# Editing a nanobody against a bacterial HMA domain-containing protein

The starting design is a 124-residue nanobody that sits across a helix and the neighbouring strands of a bacterial HMA domain-containing protein.

Target sequence: MADYQFSLIIKTALMDHDHILDATDALGNAGCLDASIRGHADGMELLFERTASSLQVAISSAVSDVESAGYRVSRVQMEREAIPV

Starting nanobody: QVQLVESGGGLVQPGGSLRLSCAASGFTFSDYSMNWVRQPPGKGLEWVSAITSSGRRTYYADSVEGRFTIIRDNDKKMVYLQMTSLKTEDTAVYYCARVKLLSGGWYSLRLEPEGQGTQVTVSS

Computed backbone of the complex, before any changes:
């Protein structure tokens, strides 16, 4: 098991502070308790620090959690320093 | 200064009931969902339940669904956890929690304890 750091970008309508707080309820209930959320010009960014057996498992489980909360993931982002070599 | 004060824990037999309370201050309580998390002996934190800011929706971990009920009172700034049909596996320190605002416009969904918690022990 290792910790993997990556972001999921959720494309949605304009998000203000109140909409971000509403999203935390749905995302937390769906299992995104290892993430941070911020507004983004294109919607929301969820930065995960997820413990998993592989990067593939970390990303796929995070996408599944986010989509079970009713949001659509548009892309995955990783900082170069987080990319496993 | 944010304060969350948990109370109502105790020693009960399997099949028993308890009601936990959480008193909140130092933030606009009605703007936040509230959560219960627990820490079993020698283990990490486990999410238990959540209630939306308005109280219109509730969520439960599979292990407690049907046995626990989360309730909030926005006028009194209180969250409750009504526990029934308690099992030895429910033994833990229980905490209430909310999301935290971080720098840079980030909100942490990592629900870390802010209070001392209340001990629930289920034993014969």
């Amino acid at each position: 098991m290792a910790d993997y750091q990556f972001s999921l970008i959720i494309k949605t309508a304009l998000m203000d502070h109140d909409h971000i707080l509403d999203a935390t309820d749905a995302l937390g209930n769906a299992g995104c308790l290892d993430a941070s959320i911020r507004g983004h010009a294109d919607g929301m960014e969820l930065l995960f620090e997820r413990t998993a057996s592989s990067l593939q498992v970390a990303i796929s489980s995070a996408v599944s959690d986010v989509e079970s909360a009713g949001y659509r993931v548009s892309r995955v982002q990783m900082e170069r320093e987080a990319i496993p070599v | 200064q944010v304060q969350l004060v948990e109370s109502g824990g105790g020693l009960v037999q399997p099949g028993g009931s308890l009601r936990l309370s959480c008193a909140a201050s130092g933030f606009t309580f009605s703007d936040y969902s509230m959560n219960w998390v627990r820490q079993p002996p020698g283990k990490g934190l486990e999410w238990v339940s959540a209630i939306t800011s308005s109280g219109r929706r509730t969520y439960y971990a599979d292990s407690v669904e049907g046995r626990f009920t989360i309730i909030r009172d926005n006028d009194k700034k209180m969250v409750y956890l009504q526990m029934t049909s308690l099992k030895t596996e429910d033994t833990a320190v229980y905490y209430c929690a909310r999301v935290k605002l971080l720098s840079g416009g980030w909100y942490s969904l990592r629900l870390e304890p802010e209070g001392q918690g209340t001990q629930v022990t289920v034993s014969s």

All structures here are computer-generated, and the effects on binding are predicted from them rather than measured. Numbering runs sequentially along each chain, not by an antibody scheme, and residues are the binder's unless marked as the target's.

The nanobody's long CDR3 loop lies along a target strand, where Y107 and L109 form backbone hydrogen bonds with target I37 and A35, respectively. Beside them, W106 covers target S36, I37, R38, E45 and L47. On the helix side, S33 hydrogen-bonds to target D25, while W47 and L111 rest against L33 in a target loop.

## L101->K

L101 has no steady contact with the target, so what does a positively charged lysine do there? Computed binding stays about the same, and the starting design remains the running best. K101 only grazes target H17, probably too lightly to matter.

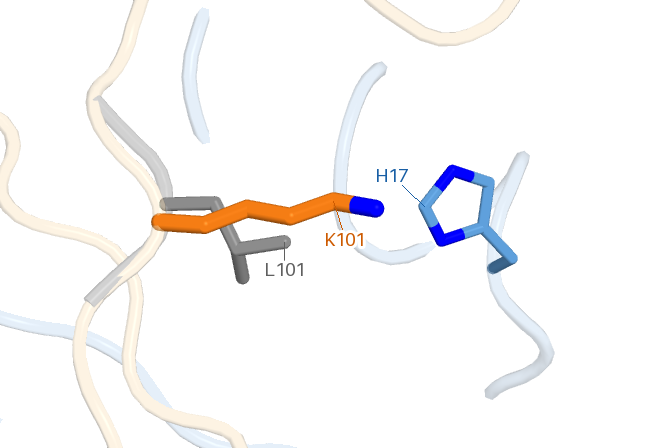
L101->K beside target H17, with the old side chain gray, the new one orange and the target blue. Here and below, any dashes link polar atoms that lie close in one sampled model; the description keeps to bonds found in a majority of the models.

## L101->G, L109->I and L111->A

L109 nestles among target T24, L27, C32 and A35 to I37, L111 leans on target L33, and L101 has no regular partner. What happens with L101->G, L109->I and L111->A?

Computed binding goes down, and the variant is dropped. It cannot be placed reliably on the target. Isoleucine branches nearer the backbone and alanine is shorter than leucine, so hydrophobic packing may suffer.

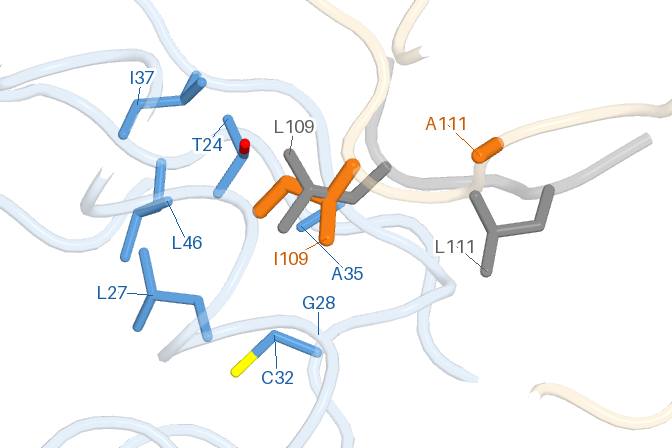
L109->I and L111->A with target T24, L27, G28, C32, A35, I37 and L46.

## T52->S, L101->R and S108->D

T52 rests on target D25, S108 brushes target A35 and S36, and L101 sits clear. How do T52->S, L101->R and S108->D fare together?

They send computed binding up, making this the running best. The new residues touch only lightly: S52 at target D25, R101 at target H17, and D108 at target A35 and S36. Y59 gains contact with target A26, but L109 loses some packing and R110 its backbone bond to target L33. These contacts do not explain the gain.

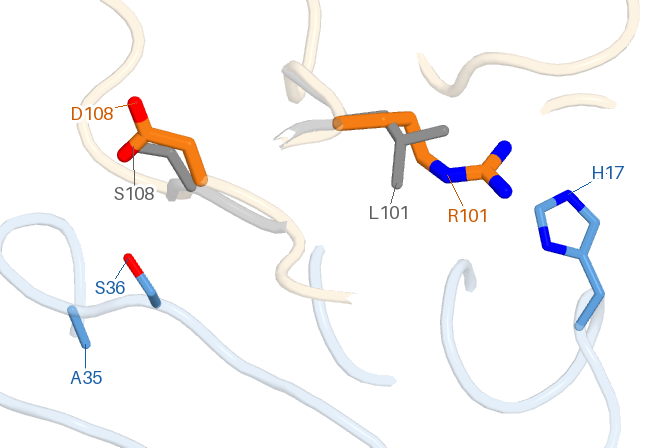
S108->D and L101->R with target H17, A35 and S36.

## Y32->S and S103->P

Neither Y32 nor S103 touches the target consistently. What comes of Y32->S and S103->P?

Computed binding goes up, and both are carried forward. Neither new residue makes steady contact, so any effect is presumably indirect, perhaps through proline restricting the shape of CDR3.

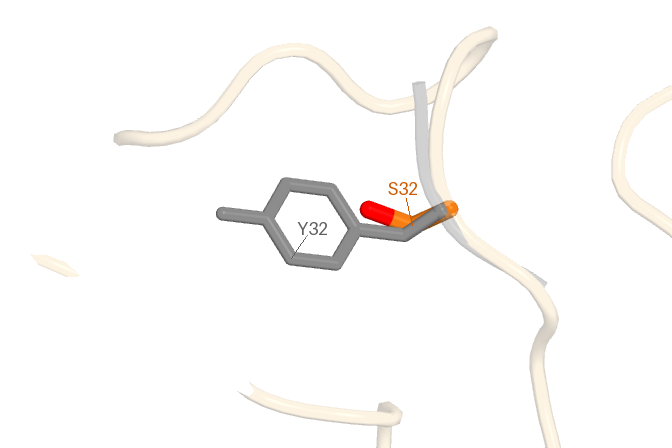
Y32->S, with no target residue close enough to draw.

## S32->Y, D108->S and L109->P

S32 is off the interface, D108 skims target A35 and S36, and L109 lies against target T24 and I37 while bonding to the A35 backbone. What do S32->Y, D108->S and L109->P do?

Computed binding goes down sharply, so the running best stands. Y32 and S108 make only glancing contacts. P109 still touches target T24 and I37, along with G28 and L33, but the backbone bond is gone, and W47 and Y59 lose packing. A likely contributor is proline's lack of a backbone NH to donate to a strand.

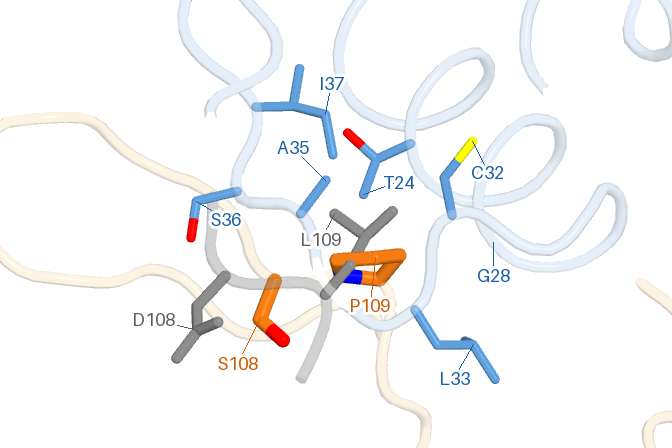
L109->P and D108->S with target T24, G28, C32, L33, A35, S36 and I37.

## R56->G

R56 makes no lasting target contact. Does removing its side chain with R56->G matter?

Computed binding hardly moves, and the substitution is not kept. Glycine finds no partner either, which suggests that this side chain contributes little.

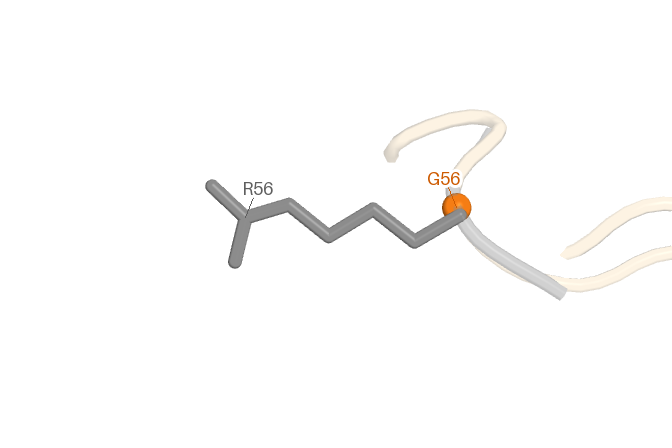
R56->G, with no target residue in drawing range.

## D31->G, Y107->R and D108->L

Y107 hydrogen-bonds to target H17 and lies against target I20, L21, T24 and I37. D31 brushes target H17 and L21, and D108 the target strand. What follows from D31->G, Y107->R and D108->L?

Computed binding goes far down, no convincing placement emerges, and the variant is discarded. A charged arginine may suit this largely nonpolar patch poorly, though the other substitutions could share the blame.

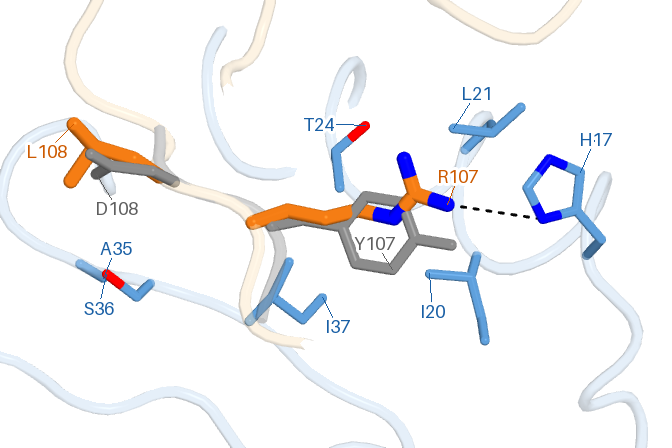
Y107->R and D108->L with target H17, I20, L21, T24, A35, S36 and I37.

## S32->Y, R56->G and L109->P

Of S32, R56 and L109, only the leucine holds the target, at T24, A35 and I37. How does the design take S32->Y, R56->G and L109->P with D108 left in place?

Computed binding goes down steeply, leaving the running best unchanged. The binding arrangement is uncertain. R56->G is neutral alone, so suspicion falls on proline disrupting the strand pairing, although S32->Y accompanies it both times.

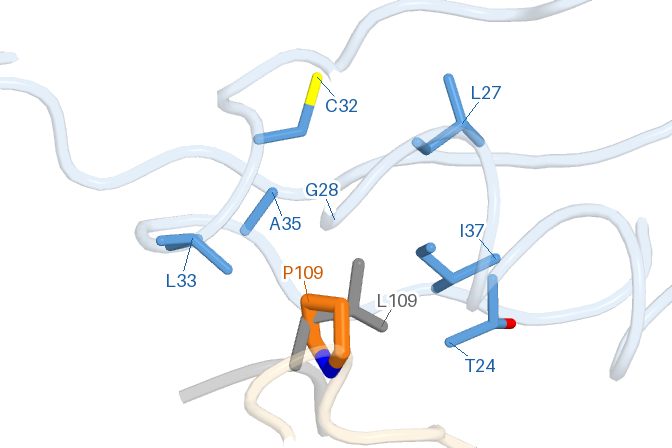
L109->P with target T24, L27, G28, C32, L33, A35 and I37.

## D31->T, Y59->W and G105->V

Y59 lies on target D25, A26 and N29. D31 grazes target H17 and L21, and G105 grazes target I37 and R38. What is the effect of D31->T, Y59->W and G105->V?

Computed binding goes down a long way, and none is kept. With no dependable structure, the cause is a guess: tryptophan could crowd the helix, or valine could forbid a loop shape that glycine allows.

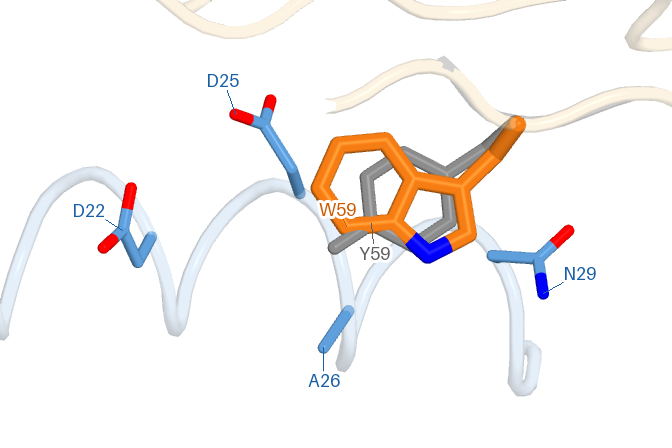
Y59->W with target D22, D25, A26 and N29.

## R56->G, K100->R and L102->P

R56 and K100 lack steady target partners, and L102 just reaches target S36. Where do R56->G, K100->R and L102->P take the design?

Computed binding goes up, and this becomes the running best. None of the new residues contacts the target steadily. Elsewhere, D31 now rests on and hydrogen-bonds to target H17, though it nears the like-charged target D18, and V99 leaves target T24. Since R56->G alone changes little, the CDR3 substitutions may be adjusting how the nanobody sits.

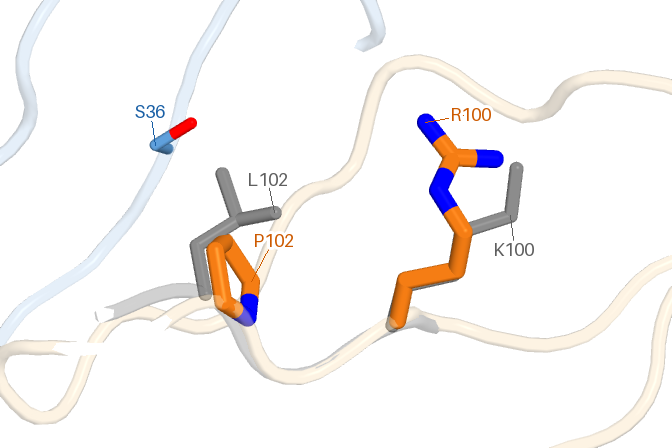
L102->P and K100->R with target S36.

## S33->M, G104->E and L109->S

S33 hydrogen-bonds to target D25, G104 skims target R38, and L109 fits against target T24, L27 and I37. What about S33->M, G104->E and L109->S?

They take computed binding down heavily and are set aside. The model settles on no clear arrangement. Plausibly, methionine cannot replace serine's hydrogen bond, while S109 is too small and polar to fill leucine's place.

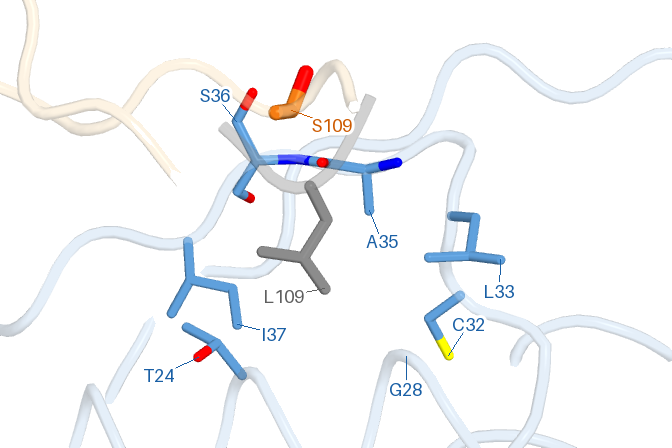
L109->S, laid onto the earlier design's pose, with target T24, G28, C32, L33, A35, S36 and I37.

## D31->E, R57->Q and D108->E

D31 hydrogen-bonds to target H17, while R57 lightly touches target D22 and D108 the target strand. How do D31->E, R57->Q and D108->E play out?

Computed binding goes down by a wide margin, and the running best holds. No trustworthy placement is found. Glutamate keeps aspartate's charge but may overshoot its partners, and R57->Q removes a positive charge beside an acidic helix.

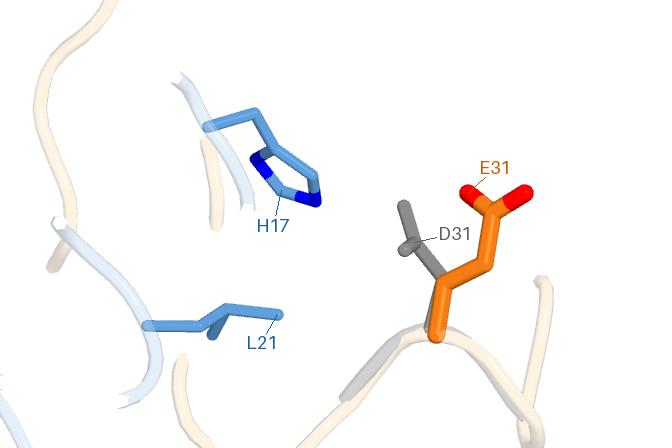
D31->E, overlaid on the earlier design's pose, with target H17 and L21.

## S33->R

S33 offers target D25 a hydrogen bond from a short side chain. What does S33->R make of that position?

Computed binding goes up, and arginine joins the running best. R33 forms a salt bridge with target D25, hydrogen-bonds to its backbone and lies against target G28. R57 also gains a salt bridge to target D25, S52 settles against that residue, and D31 is no longer close to target D18, though W47 and Y59 shed some packing. This substitution earns the credit alone, probably by bringing positive charge to the acidic helix.

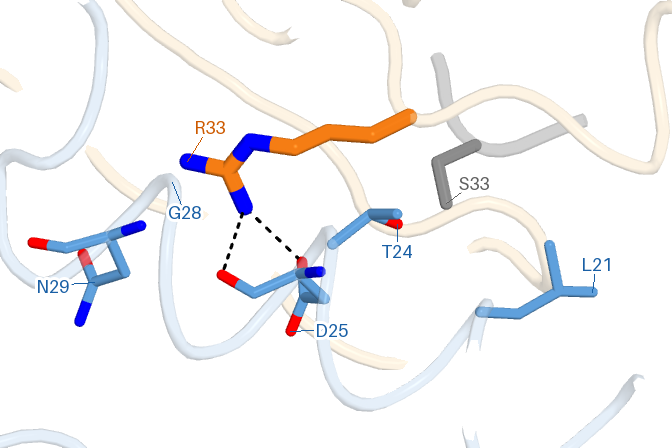
S33->R with target L21, T24, D25, G28 and N29.

## R33->A, S53->V and G104->Y

R33 pairs with target D25, S53 brushes target L21, and G104 brushes target R38. What results from R33->A, S53->V and G104->Y?

Computed binding goes far down, and the variant, which has no reliable placement, is dropped. Alanine cannot form the salt bridge, a likely cost, and the added bulk at 53 and 104 may also interfere.

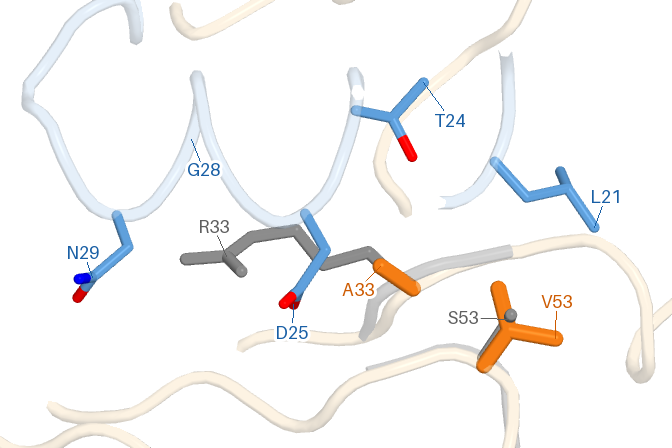
R33->A and S53->V, laid onto the earlier design's pose, with target L21, T24, D25, G28 and N29.

## R33->S and D108->S

In the running best, R33 grips target D25 and D108 hydrogen-bonds to target S36. What if R33->S and D108->S restore the original serines?

Computed binding goes down sharply, so R33 and D108 stay. S33 hydrogen-bonds to target D25 without the salt bridge or packing, and S108 merely brushes the strand. Contacts also shift around target H17. Both lost interactions may matter, but only position 33 has been tested alone.

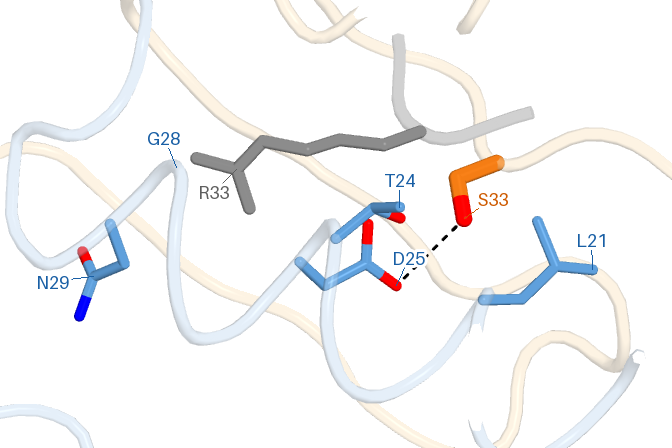
R33->S with target L21, T24, D25, G28 and N29.

## W106->V, L109->Y and L111->I

W106 spreads over the target strands, L109 sits among target T24, L27 and I37, and L111 meets target L33. How does this packing respond to W106->V, L109->Y and L111->I?

Computed binding goes down greatly, and the variant is rejected. Its position on the target is unresolved. Valine probably covers too little surface, while tyrosine may be too large for the space between helix and strand.

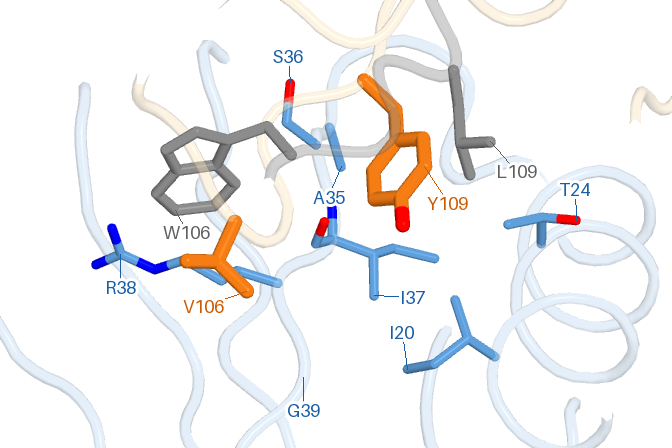
L109->Y and W106->V, overlaid on the earlier design's pose, with target I20, T24 and A35 to G39.

## G105->W, W106->T and Y107->F

G105 grazes target I37 and R38, W106 covers the strands, and Y107 rests on target I20 and T24. What happens when G105->W, W106->T and Y107->F rearrange the aromatic rings?

Computed binding goes down steeply, and nothing is carried forward. No credible complex is available to explain it, but a tryptophan moved by one position is unlikely to cover the same surface.

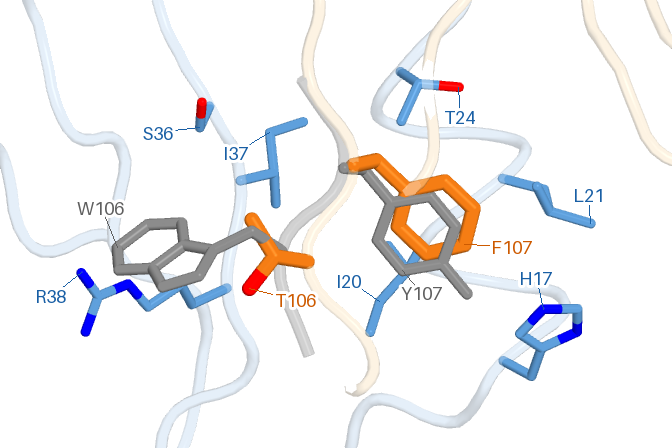
Y107->F and W106->T with target H17, I20, L21, T24, S36, I37 and R38.

## W106->Y

W106 touches target S36, I37, R38, E45 and L47. How does a different aromatic, W106->Y, compare?

Computed binding goes down, and tryptophan stays. Y106 still lies on target S36 and R38 and adds a hydrogen bond to the latter, but gives up target I37, E45 and L47. S52 also loses its packing against target D25. The new bond apparently cannot make up for tryptophan's broader ring system.

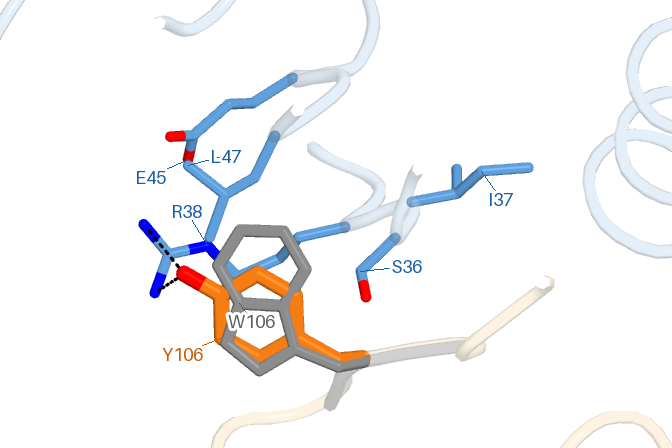
W106->Y with target S36, I37, R38, E45 and L47.

## The final design

The overall best is the variant that introduces S33->R, and its computed binding is far above that of the start. It also carries Y32->S, T52->S, R56->G, K100->R, L101->R, L102->P, S103->P and S108->D, and its interface is predicted with confidence.

Final nanobody: QVQLVESGGGLVQPGGSLRLSCAASGFTFSDSRMNWVRQPPGKGLEWVSAISSSGGRTYYADSVEGRFTIIRDNDKKMVYLQMTSLKTEDTAVYYCARVRRPPGGWYDLRLEPEGQGTQVTVSS

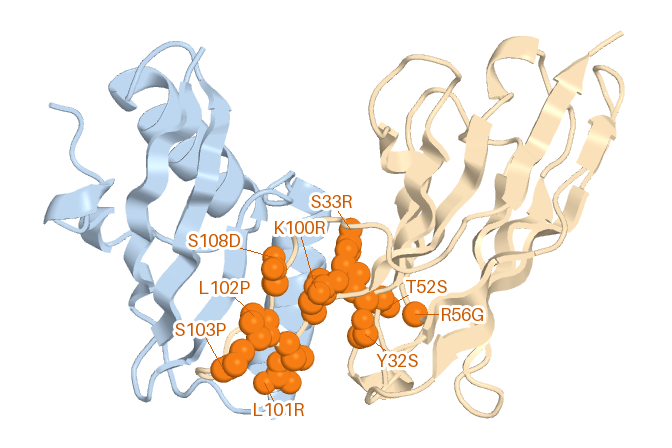
The whole final complex, with the target pale blue, the binder pale orange and side chains that differ from the start as orange spheres.

## What this target wants from a binder

The predictions favor a CDR3 whose backbone pairs with target A35 and I37 while its side chains cover the nearby surface. Position 106 prefers a broad aromatic, with tryptophan ahead of tyrosine. Tyrosine at 107 and leucine at 109 pack toward the helix, and W47 and L111 cover target L33. D108 adds a hydrogen bond to target S36, and R110 a salt bridge to target E49.

On the helix, the predictions favor positive charge around target D25, most clearly arginine at 33, supported by R57 and Y59. Nearby, D31 hydrogen-bonds to target H17. Prolines at 102 and 103, off the interface, appear in improved variants, though neither is tested alone.

The predictions argue against shrinking W106 or R33, putting proline in the paired stretch of backbone, replacing Y107 or L109, and adding bulk at G104 or G105. Apart from positions 33 and 106, those warnings rest on combined substitutions, so the share of each remains uncertain.